A binder for this site on the Planomonospora anti-sigma factor antagonist faces a mixed chemical problem. The target's helices and loops present greasy side chains alongside hydroxyls, arginines and exposed backbone, and any polar group that the binder covers must give up its water.

Target sequence: MTPAPGRTPAFTASAGLHDDAVIVRAIGELDLAAAPILREQVERIWALPEVAVLIMDLSELTFCDSTGLSVLVAALRRSRERGTRFLLAGVGGRLARILALTGLDEAFTRYPDVTTALQAAAGRSAQRDGDRASGPDAAPAGAP

Starting minibinder, 64 residues: MTDEERMERRLAEIIARAEAMRASGRATLREKKRVMREFLRATGRFGPAQEAQFDYLQYLLFGL

Co-folded model of the target and the binder:
């Protein structure tokens, strides 16, 4: 069904794979109207085998109400049931304040951005690999 | 009583406590956060019914 001209979707959710992590990028306003969009995207992830980490990139989220928080909590709980780590990236100031107000900040593992979240996920996945990816171009002091 | 019935009873008790806290207007932020955590800990499964209760809980405790 095509949206009417005056009802352009205010919210999008896209997913991408990075090794054994799935990154869902949520853009716009996460509210009652948008909740099904994010919920459906996350449900597709649960159909995938062997997803070790789900990273929810919220850096372009411009609004989140109680319905939005409920969708995030549902994703967290479903991740725990499946043994999938659930990480938030790019939590903005307003959402961060709501999480702190409600005490939900303690339930979510958060990182400043997707790059940092991926590094944390990769560190745990590569804890004991047995071989070293000693990439010759990898500078040890790459980003001081 | 089944595990699901036990969970539903526990969640209903938590919601009732949140309703009383809202009605009294006397609960501290710390107490409200504790109720939020208790709800999340008590849910064994987080399906549509629990999502709806959680949305209501946010309103009861924080006006959201």
């Amino acid at each position: 069904m095509t949206p009417a001209p005056g009802r352009t979707p205010a919210f999008t959710a896209s997913a991408g794979l990075h090794d054994d992590a799935v990154i869902v990028r949520a853009i716009g306003e996460l509210d009652l109207a948008a909740a099904p969009i994010l919920r459906e995207q996350v449900e597709r992830i649960w159909a995938l085998p062997e997803v070790a980490v789900l990273i929810m990139d919220l850096s372009e989220l411009t609004f989140c109400d109680s319905t939005g928080l409920s969708v995030l909590v549902a994703a967290l709980r479903r991740s725990r049931e499946r043994g999938t780590r659930f990480l938030l990236a790019g939590v903005g100031g307003r959402l961060a304040r709501i999480l702190a107000l409600t005490g939900l900040d303690e339930a979510f593992t958060r990182y400043p951005d997707v790059t940092t979240a991926l590094q944390a996920a990769a560190g745990r996945s590569a804890q004991r690999d047995g071989d070293r990816a000693s990439g010759p171009d990898a500078a040890p002091a790459g980003a001081p | 009583m089944t595990d699901e019935e036990r969970m539903e009873r526990r969640l209903a008790e938590i919601i009732a406590r949140a309703e009383a806290m809202r009605a009294s207007g006397r609960a501290t932020l710390r107490e409200k956060k504790r109720v939020m955590r208790e709800f999340l800990r008590a849910t064994g499964r987080f399906g549509p019914a629990q999502e709806a209760q959680f949305d209501y809980l946010q309103y009861l405790l924080f006006g959201l």

All structures and outcomes here reflect a computer model's view of the interface, not laboratory measurement. Substitutions are always in the binder, and each variant is compared with the parent, the best design so far.

## Variant 1: L40W and R45Y

Leu40, in the binder's second helix, hydrogen-bonds through its backbone to target Arg77, while loop residue Arg45 grazes target Glu81. Introduced together, L40W and R45Y are a major setback for predicted binding. No reliable pose emerges. Tryptophan may be too bulky here, but neither substitution is tested alone.

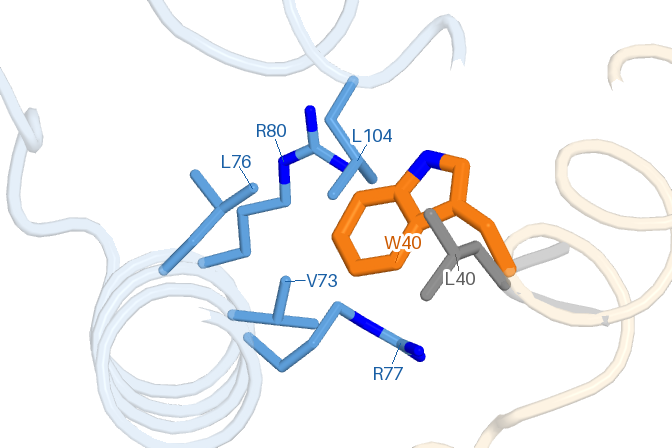
L40W laid onto the parent's pose near target Val73, Leu76, Arg77, Arg80 and Leu104, with the old side chain gray, the new one orange and target residues blue. Each close-up shows one of several predicted models, with close polar atoms joined by dashes; the text goes by what most predictions agree on, which may be fewer bonds.

## Variant 2: D55V

Asp55, in the third helix, hydrogen-bonds to target Ser66 and Thr67. Due to D55V, the predicted interaction is reinforced. Valine rests against Ser66 without those bonds, and binder Gln58 loses its bond to target Ser70. The contacts do not explain the gain, though the lost bonds appear dispensable. This variant becomes the parent.

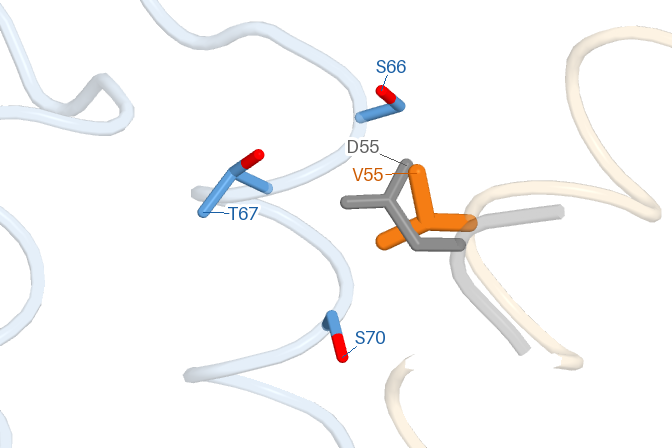
D55V beside target Ser66, Thr67 and Ser70.

## Variant 3: T43N

Loop residue Thr43 bonds to target Arg77 through both backbone and side chain. The T43N variant's predicted engagement likely remains steady. Asparagine only brushes Arg77, but the backbones of binder Ala42 and Gly44 now bond to it, perhaps compensating. The parent stays.

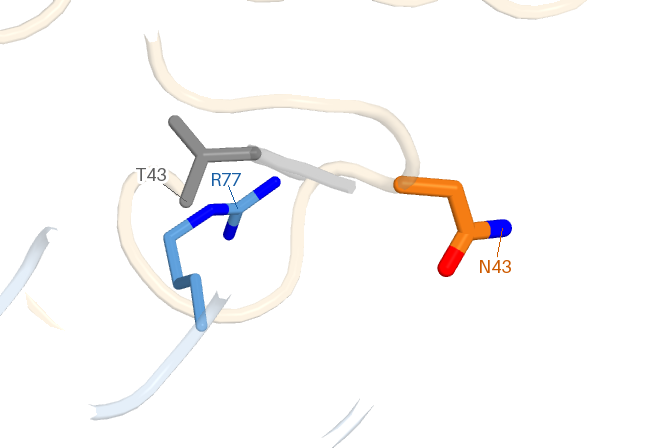
T43N near target Arg77, with the old binder laid onto the new pose.

## Variant 4: F62R

Phe62, in the third helix, lies against target Leu101 and Thr102. In the model, F62R hurts binding severely. The binder finds no convincing pose, plausibly because a charged group replaces a ring that covered nonpolar surface. Phe62 is kept.

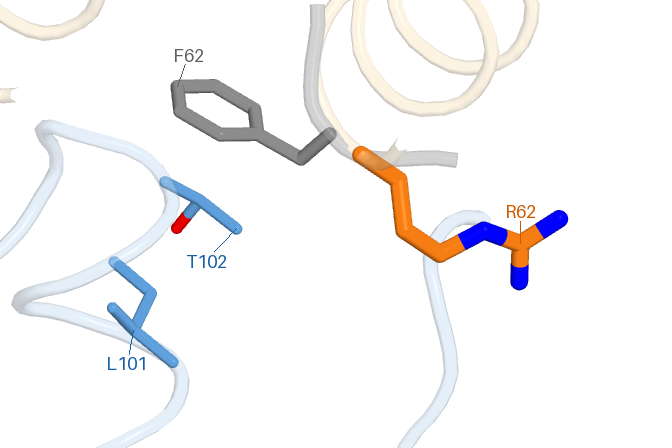
F62R beside target Leu101 and Thr102.

## Variant 5: A16G and K33Q

Ala16, in the first helix, has no steady target contact. Lys33, in the second, bonds to the backbone of target Ala100 and touches Leu101 and Gly103. Introduced into this binder, A16G and K33Q are a predicted improvement. Gln33 bonds to the backbones of both Ala100 and Leu101, while binder Met36 and Leu64 gain contact with target Thr102 and Leu101, respectively. An amide suits exposed backbone and may outweigh the lost salt bridge from binder Arg37 to target Glu106, although its effect is not isolated. Both substitutions carry forward.

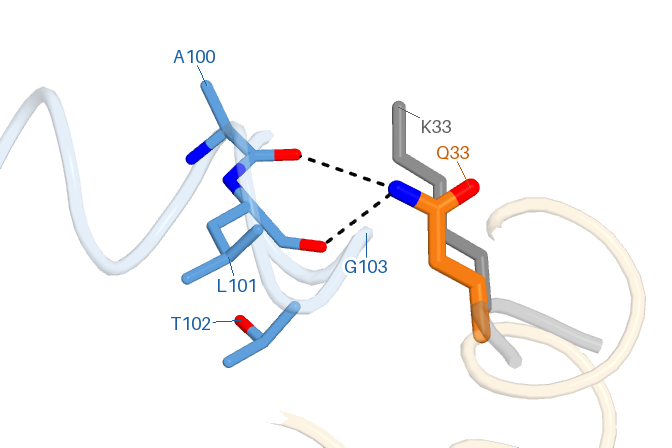
K33Q beside target Ala100, Leu101, Thr102 and Gly103.

## Variant 6: L29I and V55R

Leu29, in the second helix, skims target Leu101, and Val55 touches target Ser66. With L29I and V55R, the modelled interaction is undisturbed. Ile29 remains peripheral, while Arg55 lies along Ser66 and Thr67, suggesting room for a long, charged side chain. Neither is adopted.

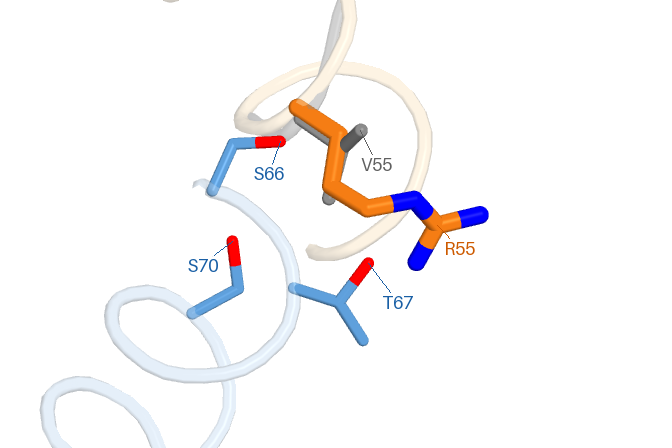
V55R beside target Ser66, Thr67 and Ser70.

## Variant 7: Q33H and Q58V

Gln33 bonds to the target backbone at Ala100 and Leu101, and Gln58, in the third helix, does so at Ser66. With Q33H and Q58V, predicted engagement likely holds steady. His33 bonds to the backbone of Leu101 and Gly103, apparently filling glutamine's role, while Val58 touches Ser66 without a bond. The parent is retained.

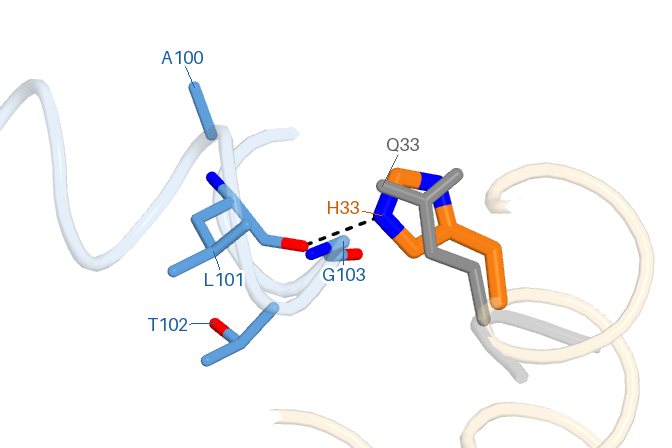
Q33H beside target Ala100, Leu101, Thr102 and Gly103.

## Variant 8: Q33N and Q58G

The same backbone-bonding glutamines now become shorter residues. In the prediction, Q33N with Q58G hurts binding. Asn33 touches target Gly103 but makes no backbone bonds, and Gly58 has no steady contact. Asparagine may lack reach, and glycine may loosen the helix; either could account for the decline. Both glutamines stay.

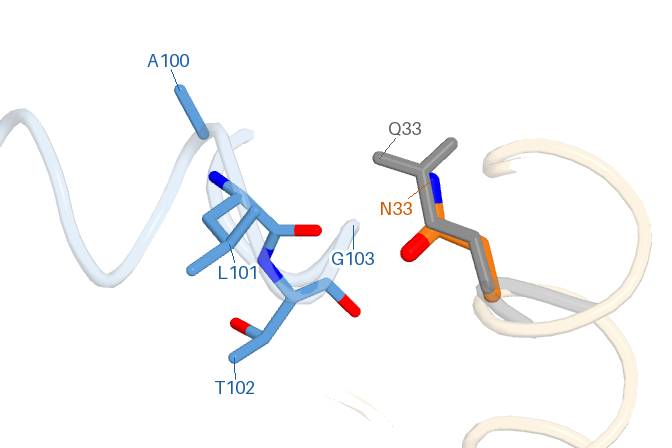
Q33N beside target Ala100, Leu101, Thr102 and Gly103.

## Variant 9: F54N

Phe54, in the third helix, covers target Leu69, Ser70 and Val73. F54N is a setback for predicted binding. Asparagine gains a hydrogen bond to Ser70 but leaves Leu69 and Val73, so the bond seems a poor exchange for nonpolar coverage. Phe54 remains.

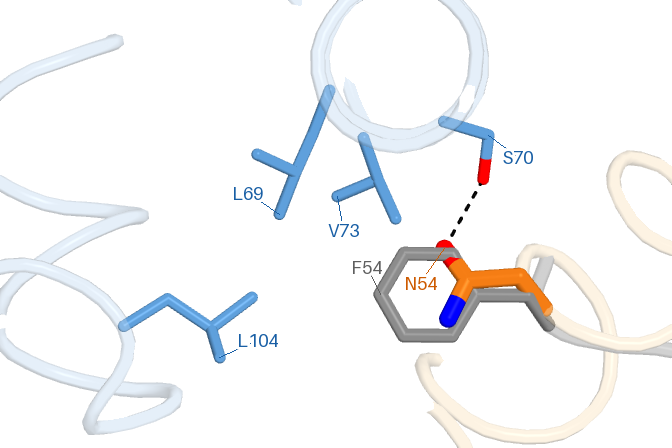
F54N beside target Leu69, Ser70, Val73 and Leu104.

## Variant 10: Q58S

Gln58 rests against target Ser66 and bonds to its backbone. Under Q58S, the computed interaction is undisturbed. Serine hardly reaches Ser66, which suggests that the bond contributes little and that shortening residue 58 need not explain variant 8. The parent is unchanged.

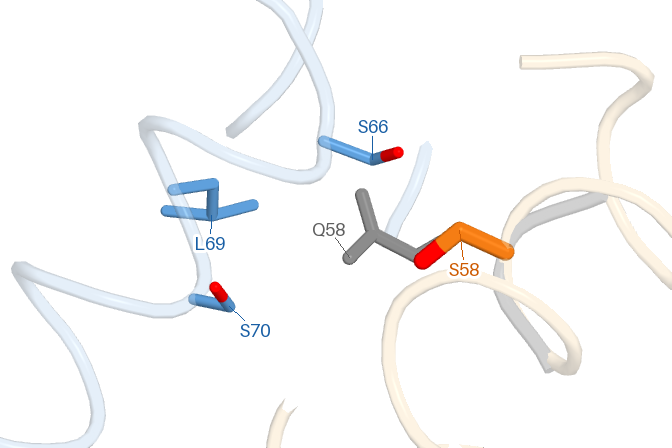
Q58S near target Ser66, Leu69 and Ser70.

## Variant 11: F46Q

Loop residue Phe46 sits against target Val73, Ala74 and Arg77. The F46Q variant's predicted engagement likely fades sharply. Glutamine makes only glancing contacts, and binder Thr43 loses its side-chain bond to Arg77. A flexible amide probably cannot replace a broad ring on this largely nonpolar patch. Phe46 is kept.

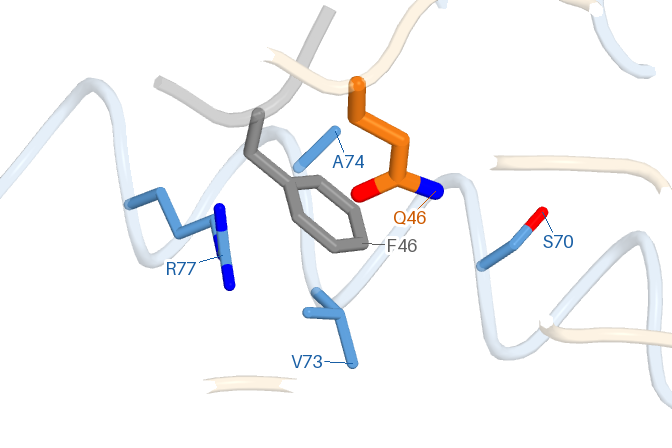
F46Q beside target Ser70, Val73, Ala74 and Arg77.

## Variant 12: T43P and V55D

Thr43 bonds to target Arg77, and Val55 touches target Ser66. Together, T43P and V55D neither help nor hurt predicted binding. Proline only grazes Arg77, while Asp55 recovers its bonds to Ser66 and Thr67, and binder Leu40 gains contact with target Leu76 and Arg77. Valine's earlier advantage may therefore depend on context, or be offset here by the proline. Neither substitution carries forward.

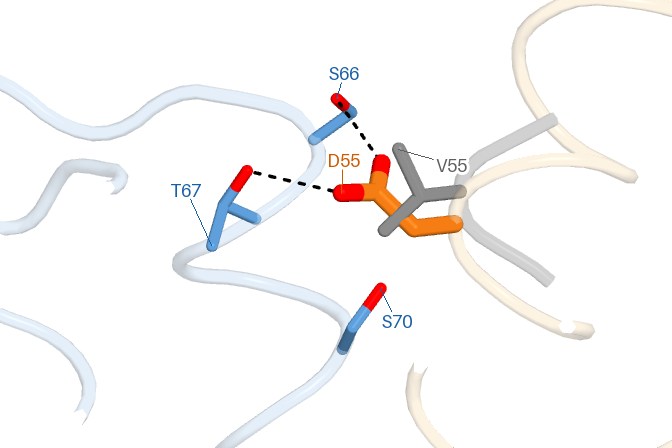
V55D beside target Ser66, Thr67 and Ser70.

## Variant 13: F46N

Phe46, covering target Val73, Ala74 and Arg77, now gives way to asparagine. F46N is a predicted setback for binding. Asn46 makes only faint contact with Ala74 and Arg77. Both amides thus point to a need for nonpolar bulk, though the contacts do not show why the shorter one costs less. The parent stands.

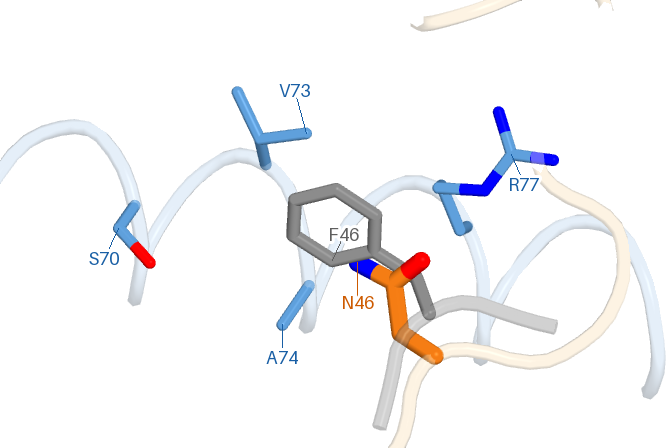
F46N beside target Ser70, Val73, Ala74 and Arg77.

## Variant 14: M36L and T43A

Met36, in the second helix, touches target Thr102 and Leu104, while Thr43 bonds to target Arg77. Due to M36L and T43A, the modelled interaction is reinforced. Leu36 keeps methionine's partners, and Ala43 keeps only the backbone bond. Less flexible than methionine, leucine may be cheaper to fix in place, but the credit cannot be divided. This variant is the new parent.

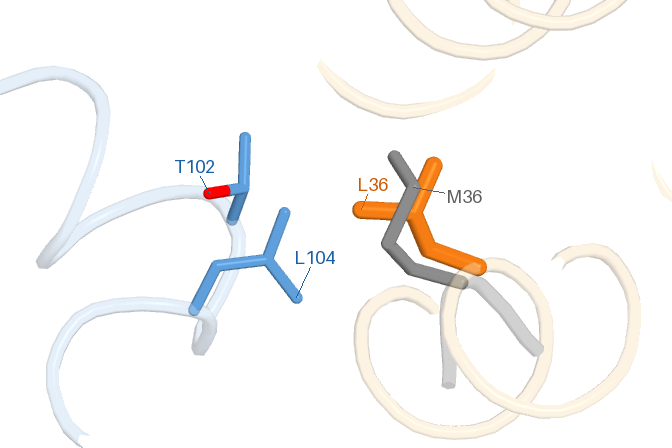
M36L beside target Thr102 and Leu104.

## Variant 15: G16A and S24D

Gly16 and Ser24, in the first helix, have no steady target contacts. With G16A and S24D, predicted engagement likely remains steady. The replacements also stay clear of the target, hinting that K33Q mattered more than A16G in variant 5. Neither is adopted.

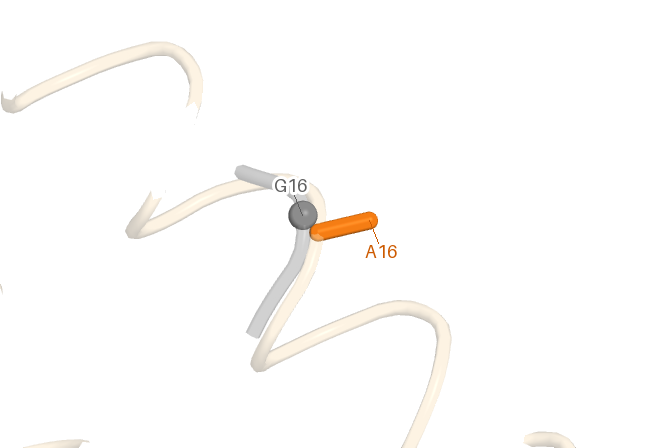
G16A, with no target residue close enough to be drawn.

## Variant 16: R41K and Q58I

Arg41, in the second helix, bonds to the backbone of target Ala141, and Gln58 to that of Ser66. R41K with Q58I neither helps nor hurts computed binding. Lys41 has no steady contact, and Ile58 simply leans on Ser66, so both bonds appear expendable. The parent stays.

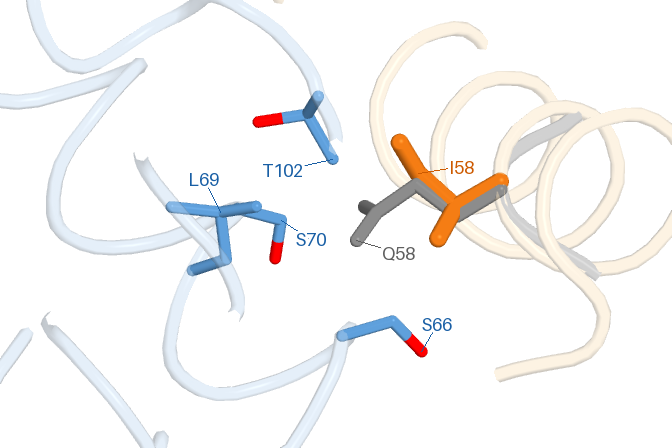
Q58I near target Ser66, Leu69, Ser70 and Thr102.

## Variant 17: G44T

Loop residue Gly44 lightly touches target Arg77. Introduced into this binder, G44T is a neutral change for predicted binding. Threonine makes similarly slight contact, probably too little to matter. Gly44 is retained.

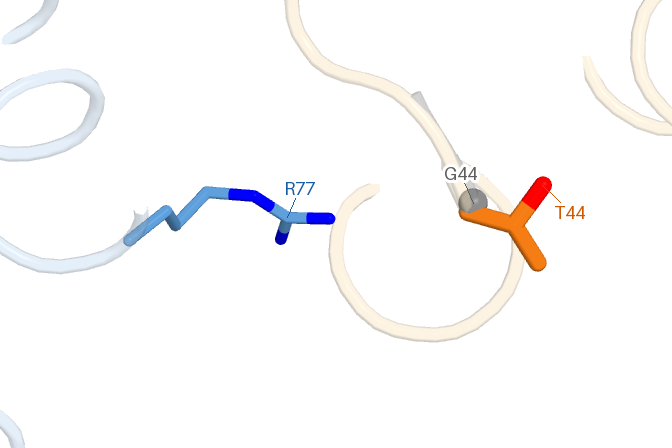
G44T near target Arg77.

## What the target wants

The best design is variant 14, carrying A16G, K33Q, M36L, T43A and D55V. Its interface is confidently modelled, and it is predicted to bind far better than the start.

Final sequence: MTDEERMERRLAEIIGRAEAMRASGRATLREKQRVLREFLRAAGRFGPAQEAQFVYLQYLLFGL

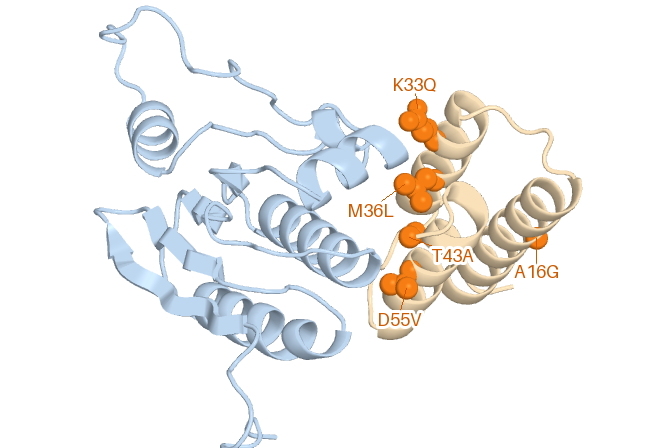
The final complex, with the target pale blue, the binder pale orange and side chains that differ from the start as orange spheres.

The predictions favor large nonpolar side chains at three binder positions: Phe46 over target Val73, Ala74 and Arg77; Phe54 over Ser70 and Val73; and Phe62 over Leu101 and Thr102. Binder Leu36 and Leu40 extend this coverage to target Leu104. Position 33 appears to suit a polar side chain that reaches the target backbone around Leu101, such as glutamine or histidine.

The binder's backbone can satisfy target Arg77, with alanine sufficient at position 43. Binder Glu51 forms a salt bridge with target Arg39, though its importance is untested. Valine is favored at 55 with some latitude, and 58 accepts serine, valine or isoleucine.

The predictions argue most clearly against polar or charged replacements for the three phenylalanines, even when a hydrogen bond is gained. They also disfavor L40W with R45Y and Q33N with Q58G, though only as pairs.